# Reading an antibody interface on phosphinothricin acetyltransferase

Let's begin with one glutamate. It sits on a helix of the target, near a patch of alanine, glycine and tyrosine, and its negative charge makes it the most distinctive feature of this site. Keep it in mind as we walk through the antibody's substitutions.

The target is a bacterial enzyme, phosphinothricin acetyltransferase: MSILIRAAKLEDIPVILEINNYEILQTTVNYDIVPKTLEEQENWIHQKENAGFPILVAEINGRVEGFAFYGTFRPKYGYRFTVEHSVYIGPDSRGKGLGRKLMEQLIGIAKEAGYHSMVGGIDSSNLGSLEFHRKLGFREVGRFKEIGHKFDKWLDLIFVQLLLEESN

The binder is an antibody Fv, shown here as its starting heavy and light chains: VH: EVQLVESGGGLVQPGGSLRLSCAASGFIYNNFYIHWVRQAPGKGLEWVASILMYDGSTSYADSVKGRFTISADTSKNTAYLQMNSLRAEDTAVYYCARTGYRSPWNPGVIAYWGQGTLVTVSS VL: DIQMTQSPSSLSASVGDRVTITCRASQSIIDNLAWYQQKPGKAPKLLIYSAFRLKSGVPSRFSGSRSGTDFTLTISSLQPEDFATYYCQQTYSSPYTFGQGTKVEIK

Predicted structure:
């Protein structure tokens, strides 16, 4: 089994779309409700990369099975050293180390770009993702009660944080 | 590991041309800037030009506009500085320099430096 | 163009001294200011970016500060390896201009 982490290419967009829309339609990993079109996904990739934010994909045996990215946490100047990330692994490829390899590279990119902090929002019922992030060194820093609504349920969002600078 | 390999320096007569190359490696993501920074003998640092490797957008110091052209070959991860109409005051060590991965606030922040290549413009 | 006026042009100091170097921008650059160290015959090395943020691996005796358009590099206790030339650079907008440099020499 060979795992490759690389920057996303235009040819990856159909599989990124498939992974993204699965989560939009089937889970609370993503609080979006309306599936994306191919054109919307293409525009999103161009906008992220034109703004200087990375999109990484993970391949198993030449097939893209996951992706991760970061972007602006909030658009106020004081937040400029903080990014918010997302990581998505296809349902058939979980437990194979893809998420860890994706996040290790994404964290490395954020560090080399000079960011200080990486945050992420995780649905409170997603215990697997919470434990995954804890193992990577993220710490829970807050809980927003009933901030989301999907599948006729109110959802709690847990924020996790990783400080990116190493102590000197 | 990040590596920057400069080449193409040498002796050239005034009015001549020279092309410098900077091969970059040790990255998985090409959204960063390459800069050229020069240092005349016994003098300080002078920013010359930059290119964003991602999209090829460029900028130049006034002292070199119209004479120098920075470009990139993304398939080779190499930036070039074409120097035309060279003058004695262009004599310097030319450093290839690289930012970290792009962020909104780091386009000018030089995280990595090559070892430099000497350009001498003399009769 | 944003001009960077660095002072002093040189200074003499002893090991253990507190050293300060200043750099003034000709207009606001917010905190978009980098400091570099250069030893003879070598390429420069990034010390500080965004006025106050220490590059990974740089000793904590180096620090940066800002007051308006005035920026300061401080070495709290000078070490033998700190004798070098220091440059500021505005990183706000191209052309990304440097200060003239400050040579720190042994007394």
């Amino acid at each position: 089994m060979s795992i490759l982490i690389r920057a996303a290419k235009l040819e990856d967009i159909p599989v990124i779309l498939e992974i993204n829309n699965y989560e939009i339609l089937q889970t609370t990993v993503n609080y979006d409700i309306v599936p994306k079109t191919l054109e919307e996904q293409e525009n999103w990739i161009h906008q992220k990369e034109n703004a200087g934010f990375p999109i990484l994909v993970a391949e198993i045996n030449g097939r893209v099975e996951g992706f991760a990215f970061y972007g602006t946490f909030r658009p106020k100047y004081g937040y400029r050293f903080t990014v918010e990330h997302s990581v998505y692994i296809g349902p058939d490829s979980r437990g194979k180390g893809l998420g860890r390899k994706l996040m290790e590279q994404l964290i490395g990119i954020a560090k080399e770009a000079g960011y200080h902090s990486m945050v992420g929002g995780i649905d409170s019922s997603n215990l697997g993702s919470l434990e995954f992030h804890r193992k990577l060194g993220f710490r829970e820093v807050g809980r927003f009660k009933e901030i989301g609504h999907k599948f006729d349920k109110w959802l709690d969002l847990i924020f996790v944080q990783l400080l990116l600078e190493e102590s000197n | 590991e990040v590596q920057l390999v400069e080449s193409g320096g040498g002796l050239v007569q005034p009015g001549g041309s020279l092309r410098l190359s900077c091969a970059a490696s040790g990255f998985i993501y090409n959204n960063f800037y390459i800069h050229w920074v020069r240092q005349a003998p016994g003098k300080g640092l002078e920013w010359v030009a930059s290119i964003l490797m991602y999209d090829g957008s460029t900028s130049y110091a006034d002292s070199v506009k119209g004479r120098f052209t920075i470009s990139a070959d993304t398939s080779k991860n190499t930036a070039y500085l074409q120097m035309n109409s060279l003058r004695a005051e262009d004599t310097a060590v030319y450093y290839c320099a690289r930012t970290g991965y792009r962020s909104p606030w780091n386009p000018g922040v030089i995280a990595y430096w090559g070892q430099g290549t000497l350009v001498t413009v003399s009769s | 163009d944003i001009q960077m006026t660095q002072s002093p042009s040189s200074l003499s100091a002893s090991v253990g001294d507190r050293v300060t170097i200043t750099c003034r921008a000709s207009q606001s650059i917010i905190d978009n200011l980098a400091w570099y160290q250069q030893k003879p015959g070598k390429a420069p090395k990034l010390l500080i970016y965004s006025a106050f943020r220490l590059k990974s691996g740089v000793p904590s005796r180096f620090s940066g500060s800002r007051s308006g358009t005035d920026f300061t590099l401080t070495i709290s206790s000078l070490q033998p390896e700190d004798f070098a030339t220091y440059y500021c650079q505005q990183t706000y907008s191209s052309p990304y201009t440097f200060g003239q440099g400050t040579k720190v020499e042994i007394k």

A structure prediction model supplies every pose and every binding outcome you'll hear about; none of it is measured in a laboratory. H: and L: mark the binder's heavy and light chains, residues without a prefix belong to the target, and numbering simply runs along each chain.

Our glutamate is Glu112. In the starting model, H:Arg98 forms a salt bridge with it, while H:Tyr101 and H:Tyr112 pack against it. Nearby, H:Trp105 covers Arg80, Phe81 and Gly114. The light chain adds L:Asp31, paired with Arg80, and L:Arg53, which lies against Phe81. This is our first baseline.

## Step 1: H:tyrosine 101 to aspartate

This substitution is in CDR-H3, and the modelled interaction gets much weaker. The baseline stays. H:Tyr101 rests against Ile109, Glu112 and Ala113, but the aspartate version yields no pose reliable enough to read. A likely reason is that a small acid gives up the aromatic surface and brings a negative charge towards Glu112.

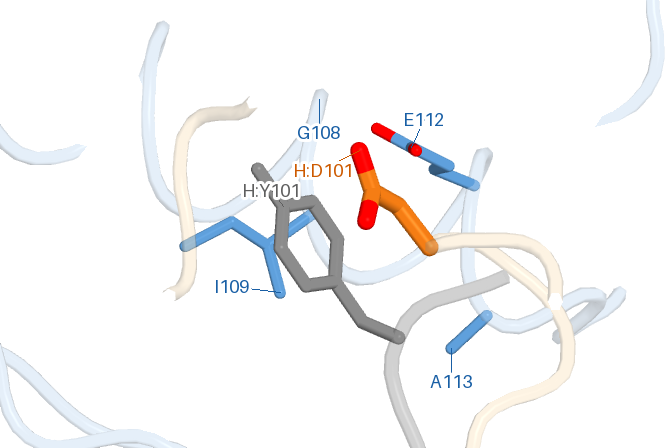
H:tyrosine 101 to aspartate, laid onto the earlier design's pose, with the old side chain gray, the new one orange and target residues Ile109, Glu112 and Ala113 among those in blue. In every panel, a dashed line is a polar contact in that particular model; a bond that most other predictions lack is treated as absent in the text.

## Step 2: H:serine 103 to arginine

Also in CDR-H3, this one leaves the predicted interaction much weaker, so the baseline is unchanged. H:Ser103 is a small side chain nestled against Tyr115. With arginine there, the model can't settle on a trustworthy arrangement. Perhaps a long, charged side chain is simply too bulky for this spot.

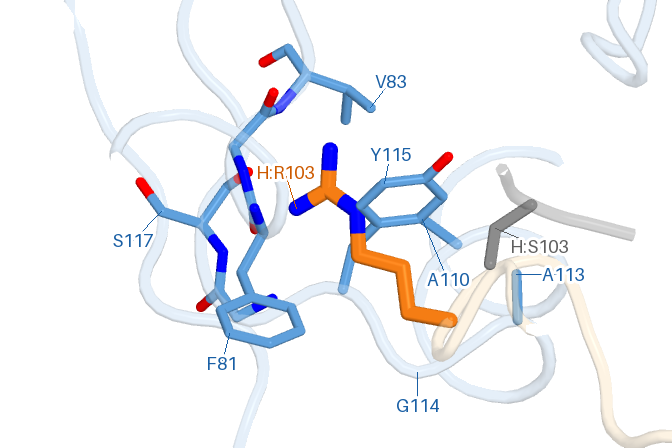
H:serine 103 to arginine, laid onto the earlier design's pose, near target residues Phe81, Gly114 and Tyr115.

## Step 3: H:arginine 98 to lysine, H:arginine 102 to isoleucine, L:arginine 53 to leucine

Three arginines change together, and binding is modelled as much weaker. We keep the baseline. H:Arg98 holds the salt bridge to Glu112. H:Arg102 hydrogen-bonds to the backbone of Asn50 and lies on Gly52. In CDR-L2, L:Arg53 covers Phe81, hydrogen-bonds to the backbone of Gly114 and pairs with Glu165. The new pose is too uncertain to interpret. Two of the three lose their positive charge, which plausibly hurts, but the step can't say which substitution matters most.

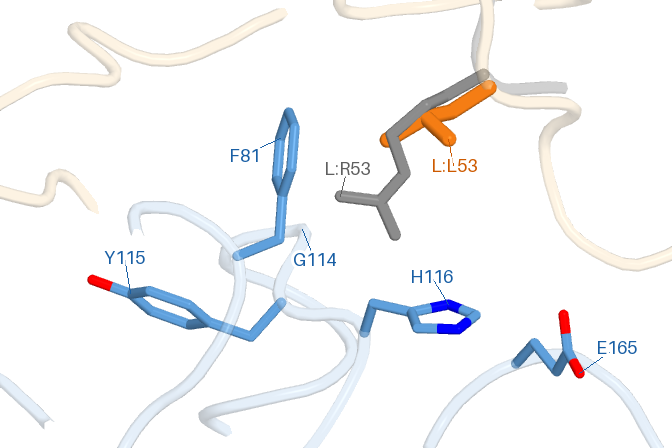
L:arginine 53 to leucine, near target residues Phe81, Gly114 and Glu165.

## Step 4: H:tyrosine 54 to serine, H:glycine 100 to proline, H:valine 109 to isoleucine

With these three in place, the modelled interaction gets stronger, and all three carry forward into a new baseline. In CDR-H2, H:Tyr54 had hydrogen bonds to Glu49 and Asn50; H:Ser54 has no lasting contact. In CDR-H3, H:Gly100 only grazed Glu112, whereas H:Pro100 packs against Glu112 and Ala113. H:Ile109, like the valine before it, stays clear of the target. Elsewhere, the backbone of H:Tyr101 now hydrogen-bonds to Glu112, H:Arg102 also reaches the backbone of Glu49, and H:Pro104 meets Phe53. Proline's extra nonpolar surface may help, though the three substitutions are never separated.

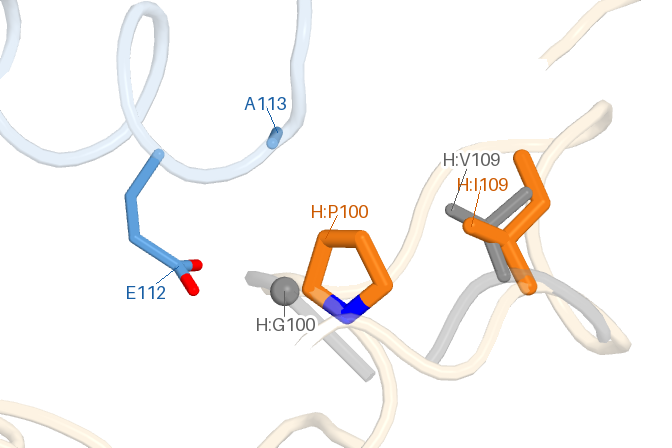
H:glycine 100 to proline and H:valine 109 to isoleucine, near target residues Glu112 and Ala113.

## Step 5: H:tyrosine 101 to leucine, H:arginine 102 to lysine, H:serine 103 to asparagine

Three neighbours in CDR-H3 change, and the predicted interaction becomes much weaker. The baseline holds. H:Leu101 keeps Ile109 and the backbone hydrogen bond to Glu112, but loses its packing on Glu112 and Ala113. H:Lys102 keeps only the backbone of Asn50, giving up Glu49 and Gly52. H:Asn103 still touches Tyr115 and even gains a hydrogen bond to the backbone of Ala113. The loss of contact at 101 and 102 is the likelier culprit, but we can't divide the blame.

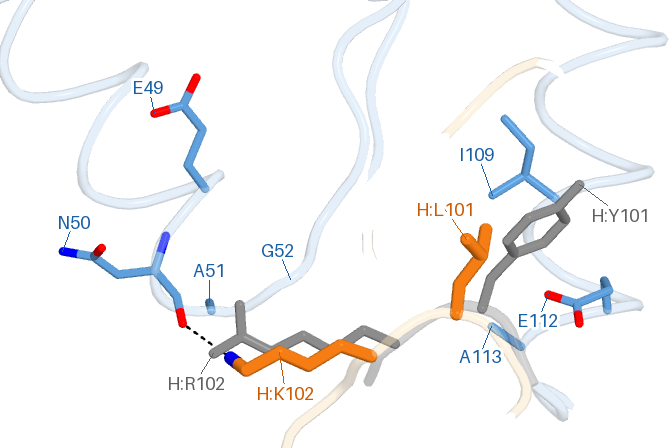
H:tyrosine 101 to leucine and H:arginine 102 to lysine, near target residues Glu49, Asn50, Gly52, Ile109 and Glu112.

## Step 6: H:isoleucine 28 to leucine, H:tyrosine 101 to arginine, H:proline 104 to valine

Here, too, the model expects much weaker binding, and the baseline remains. H:Ile28, in CDR-H1, packs against Gln105 and Ile109; H:Tyr101 spans Ile109, Glu112 and Ala113; H:Pro104 lies on Phe53. No dependable pose emerges for the variant. Notice that arginine would bring a positive charge towards Glu112, so attraction alone evidently doesn't rescue this combination. Losing tyrosine's aromatic surface is one possible reason.

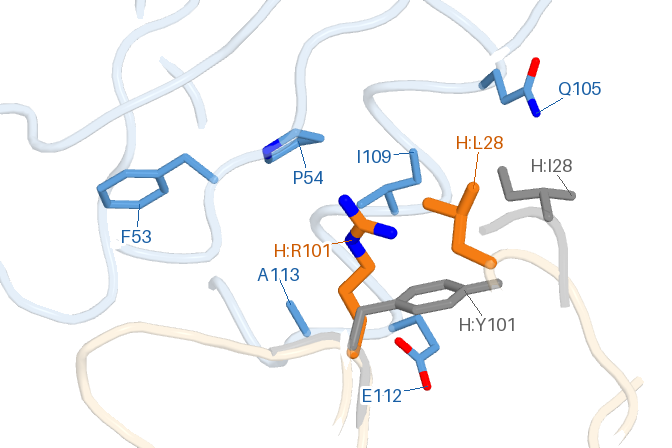
H:tyrosine 101 to arginine and H:isoleucine 28 to leucine, near target residues Phe53, Gln105, Ile109 and Glu112.

## Step 7: H:tyrosine 112 to tryptophan, L:tyrosine 49 to glutamate, L:serine 50 to threonine

This trio gives a stronger modelled interaction, and all three substitutions join the baseline. At the end of CDR-H3, H:Trp112 still packs against Glu112 but drops tyrosine's hydrogen bond to it. L:Tyr49, a framework residue, had only light contact with Gly114 and Glu165; L:Glu49 has none that lasts. L:Thr50, in CDR-L2, stays against Phe81 as serine did. The larger change is at H:Tyr29 in CDR-H1: it leaves Pro54, reaches Arg6 and Leu56, and hydrogen-bonds to Gln105. That shift may contribute, but this step alone can't assign credit.

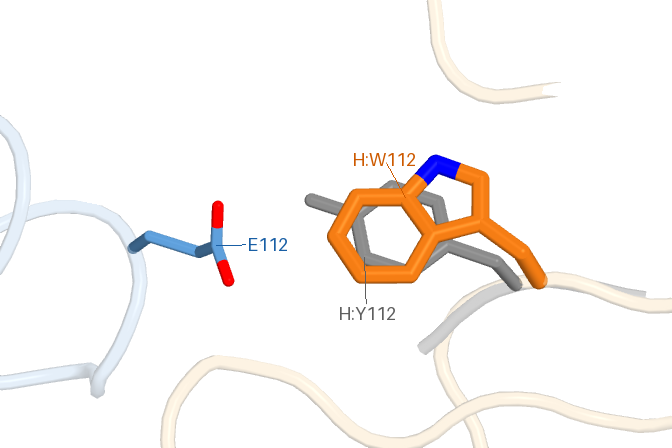
H:tyrosine 112 to tryptophan, near target residue Glu112.

## Step 8: H:arginine 98 to tyrosine, H:tryptophan 105 to methionine, L:phenylalanine 52 to methionine

The computed interaction falls to much weaker, and the baseline stands. H:Tyr98 still hydrogen-bonds to Glu112 and packs against it, but the salt bridge is gone. H:Trp105 had covered Phe81 and Gly114 and hydrogen-bonded to the backbone of Arg80; H:Met105 keeps none of this. In CDR-L2, L:Met52 also loses Phe81. Giving up two aromatic side chains beside Phe81 is a plausible cost, alongside the lost charge pairing.

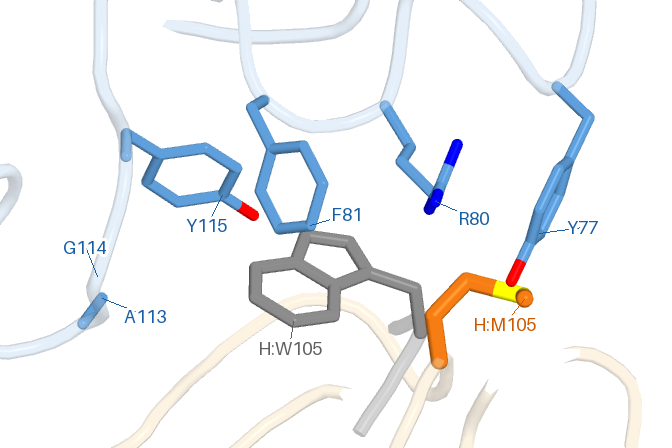
H:tryptophan 105 to methionine, near target residues Arg80, Phe81, Gly114 and Tyr115.

## Step 9: H:serine 103 to proline, L:aspartate 31 to glutamate, L:arginine 53 to glycine

Again the prediction is much weaker binding, with no change of baseline. H:Ser103 touches Tyr115, L:Asp31 in CDR-L1 forms a salt bridge with Arg80, and L:Arg53 serves Phe81 and the backbone of Gly114. The variant's pose is too doubtful to compare. Glutamate keeps the negative charge, but glycine removes the whole arginine side chain, so the latter is a reasonable suspect, no more.

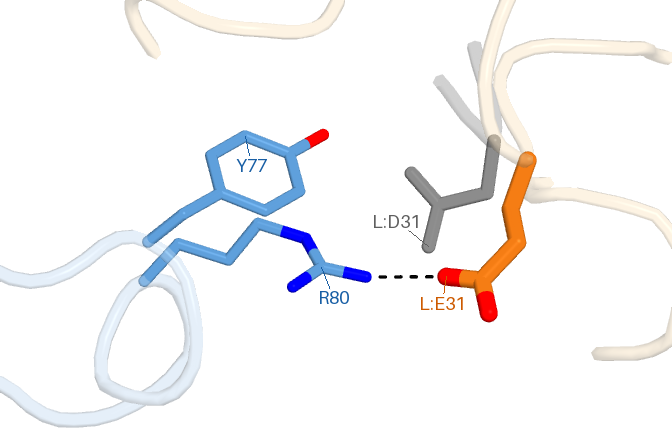
L:aspartate 31 to glutamate, near target residues Tyr77 and Arg80.

## Step 10: H:arginine 98 to lysine, H:tyrosine 101 to aspartate, L:isoleucine 30 to tryptophan

The model returns a much weaker interaction, and we stay where we are. H:Arg98 is paired with Glu112, H:Tyr101 now reaches Pro54 as well as Ile109, Glu112 and Ala113, and L:Ile30 in CDR-L1 rests on Tyr77. None of the replacements can be placed with confidence. Aspartate at 101 also did badly on its own, against the starting design, so it may well be a burden here.

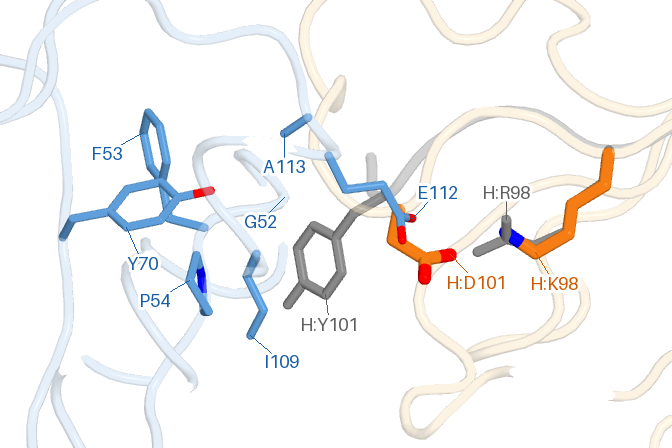
H:tyrosine 101 to aspartate and H:arginine 98 to lysine, laid onto the earlier design's pose, near target residues Pro54, Ile109, Glu112 and Ala113.

## Step 11: H:arginine 98 to leucine, H:proline 100 to isoleucine, H:serine 103 to glycine

Binding is predicted to be much weaker, so the baseline survives. H:Leu98 has no lasting contact, where arginine held Glu112. H:Ile100 packs against Glu112 and adds Ala113. H:Gly103 loses Tyr115, though its backbone hydrogen-bonds to the backbone of Ala51. The whole pose shifts, and H:Tyr29 gives up Arg6, Leu56 and its bond to Gln105. An uncharged leucine can't replace the salt bridge, which probably counts against this set.

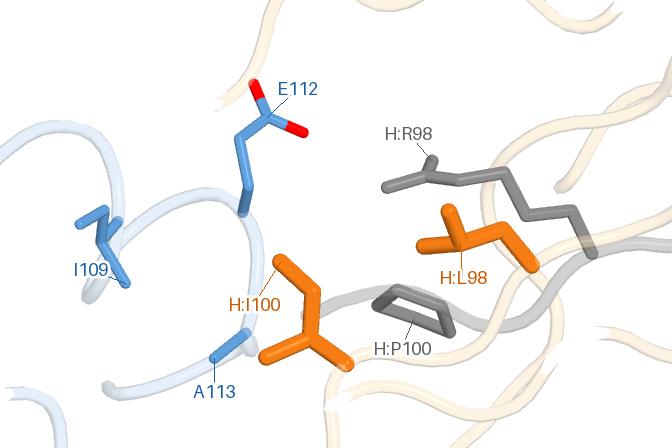
H:proline 100 to isoleucine and H:arginine 98 to leucine, near target residues Ile109, Glu112 and Ala113.

## Step 12: L:glutamate 49 to tyrosine

This single substitution restores the starting residue, and the modelled interaction gets weaker. Glutamate stays. That's an isolated test: in this baseline, L:Glu49 is favored over tyrosine. Yet glutamate has no lasting target contact, while tyrosine at least brushes Gly114 and Glu165. At a distance, H:Tyr29 leaves Arg6, Ala7 and Leu56 for Pro54. The contacts don't tell us why residue 49 would cause that.

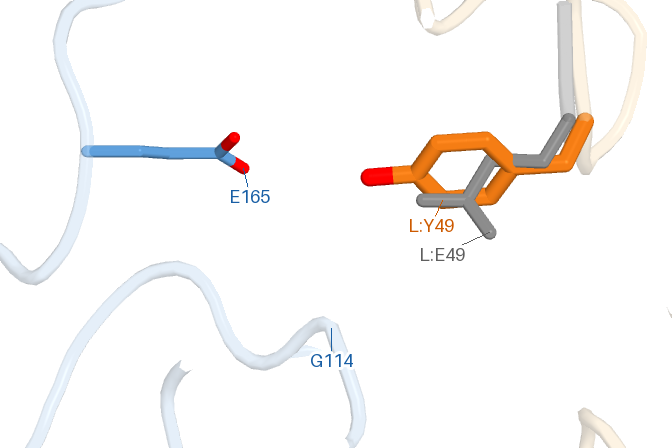
L:glutamate 49 to tyrosine, near target residues Gly114 and Glu165.

## Step 13: H:tryptophan 112 to tyrosine

Another return to a starting residue, and this time the predicted interaction gets much weaker. Tryptophan stays, now with individual support. Both side chains pack against Glu112, so that contact alone doesn't explain the gap. H:Tyr29 again loses Arg6, Leu56 and its bond to Gln105. Tryptophan's larger aromatic surface may help hold the better arrangement.

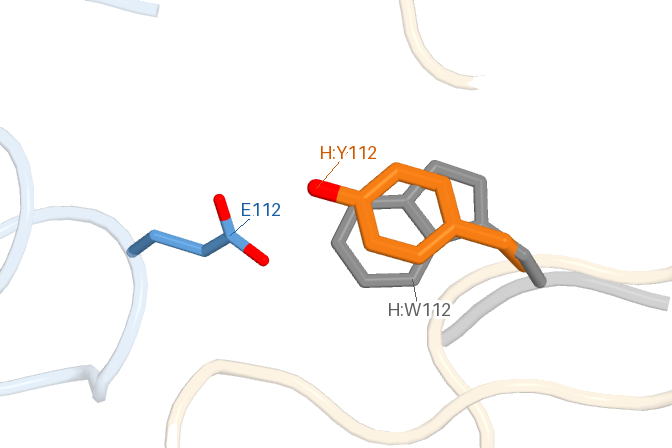
H:tryptophan 112 to tyrosine, near target residue Glu112.

## Step 14: H:tyrosine 101 to alanine, H:arginine 102 to threonine, L:arginine 53 to tyrosine

The model gives a much weaker interaction, and the baseline is untouched. H:Tyr101 and H:Arg102 together cover Pro54, Ile109, Glu112, Gly52 and the backbones of Glu49 and Asn50, while L:Arg53 holds Phe81 and the backbone of Gly114. The new arrangement isn't reliable. All three side chains lose size or charge, a plausible shared cause.

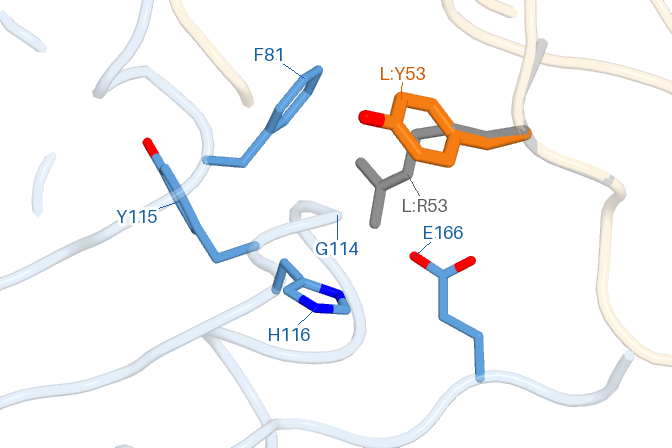
L:arginine 53 to tyrosine, laid onto the earlier design's pose, near target residues Phe81, Gly114 and Tyr115.

## Step 15: H:tyrosine 29 to histidine, H:arginine 102 to tyrosine, L:leucine 54 to tyrosine

Much weaker, says the prediction, and the baseline persists. H:Tyr29 touches Arg6, Ala7, Leu56, Gln105 and Ile109; H:His29 keeps only Ile109 and gains a hydrogen bond to Glu112. H:Tyr102 loses arginine's backbone hydrogen bonds, leaving slight contacts. L:Tyr54, in CDR-L2, picks up Asn168, evidently not enough to compensate. Histidine's smaller ring may account for part of the lost packing.

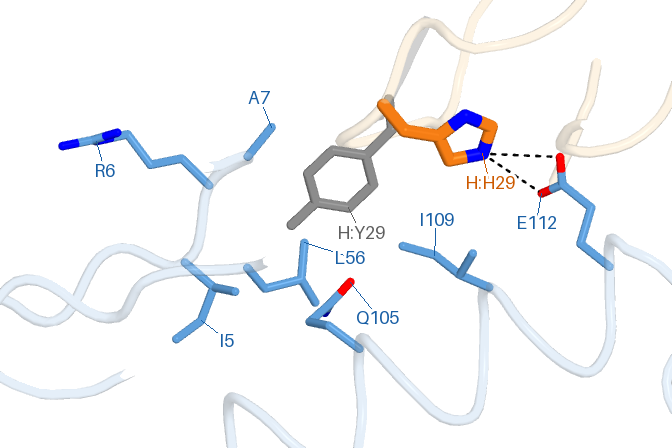
H:tyrosine 29 to histidine, near target residues Arg6, Ala7, Leu56, Gln105 and Glu112.

## Step 16: H:tyrosine 29 to valine, H:proline 100 to isoleucine, H:tyrosine 101 to histidine

The modelled interaction is much weaker once more, and nothing carries forward. Two broad contacts are disturbed, H:Tyr29 around Gln105 and H:Tyr101 around Glu112, along with H:Pro100 on Glu112. With no credible pose, we can only infer that shrinking both tyrosines sacrifices useful surface.

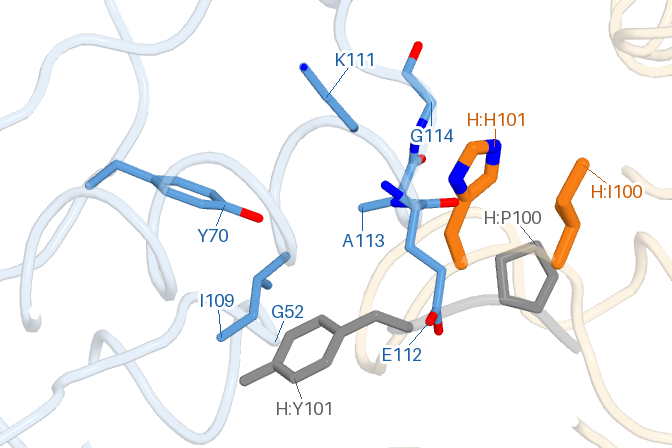
H:tyrosine 101 to histidine and H:proline 100 to isoleucine, laid onto the earlier design's pose, near target residues Ile109, Glu112 and Ala113.

## Step 17: H:isoleucine 110 to leucine

In CDR-H3, this lone substitution makes the modelled interaction stronger, and leucine enters the baseline. Neither side chain has a lasting target contact. H:Pro104 even loses Phe53, and H:Trp105 loses its hydrogen bond to the backbone of Arg80. The contacts leave this gain unexplained.

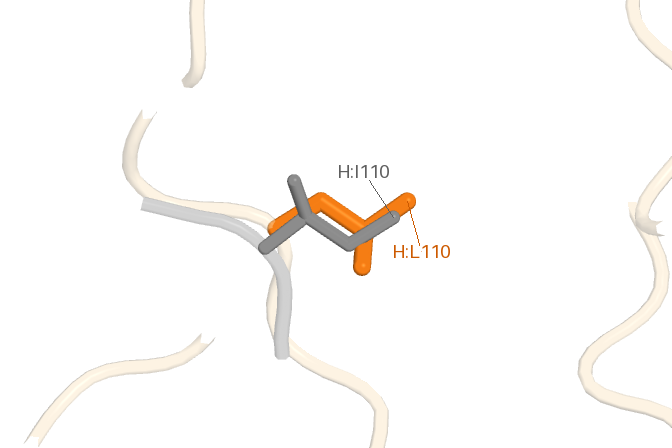
H:isoleucine 110 to leucine, with no target residue close enough to be drawn.

## The design we arrive at

The last baseline is the overall best, with a predicted interaction far stronger than the start's. It carries H:Ser54, H:Pro100, H:Ile109, H:Leu110, H:Trp112, L:Glu49 and L:Thr50.

Final heavy and light chains: VH: EVQLVESGGGLVQPGGSLRLSCAASGFIYNNFYIHWVRQAPGKGLEWVASILMSDGSTSYADSVKGRFTISADTSKNTAYLQMNSLRAEDTAVYYCARTPYRSPWNPGILAWWGQGTLVTVSS VL: DIQMTQSPSSLSASVGDRVTITCRASQSIIDNLAWYQQKPGKAPKLLIETAFRLKSGVPSRFSGSRSGTDFTLTISSLQPEDFATYYCQQTYSSPYTFGQGTKVEIK

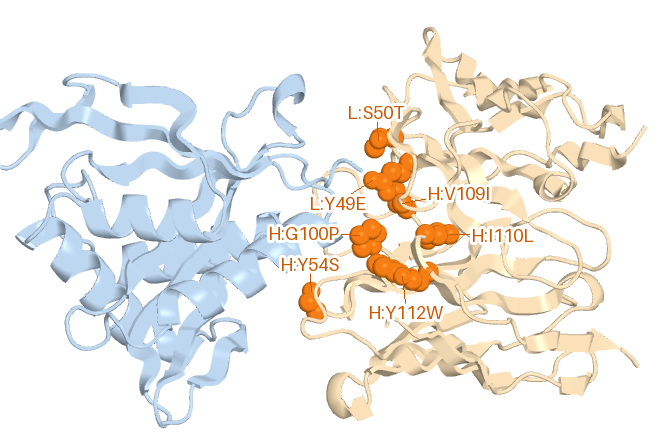
The whole final complex, with the target pale blue, the binder pale orange and the side chains that differ from the start as orange spheres.

## What this target wants from a binder

Around Glu112, the predictions favor arginine at H:98 for charge pairing, a broad aromatic at H:101, and tryptophan at H:112. Only the last is isolated in the improved background; aspartate at H:101 fails alone in the starting one. Lysine, tyrosine and leucine at H:98 all appear in losing groups, so the preference for arginine is suggestive, not proven.

Along the neighbouring surface, the predictions favor keeping tyrosine at H:29, arginine at H:102 and small serine at H:103, beside Tyr115. Arginine at H:103 is a clear thing to avoid; other replacements there were tested only in company. Around Phe81, they favor H:Trp105 and L:Arg53, with L:Asp31 facing Arg80, again from grouped evidence.

Finally, don't judge a position by contact alone. L:Glu49 and H:Leu110 are each favored in single comparisons without touching the target steadily. What they do for the interface remains an open question, as does whether any of these antibodies really binds.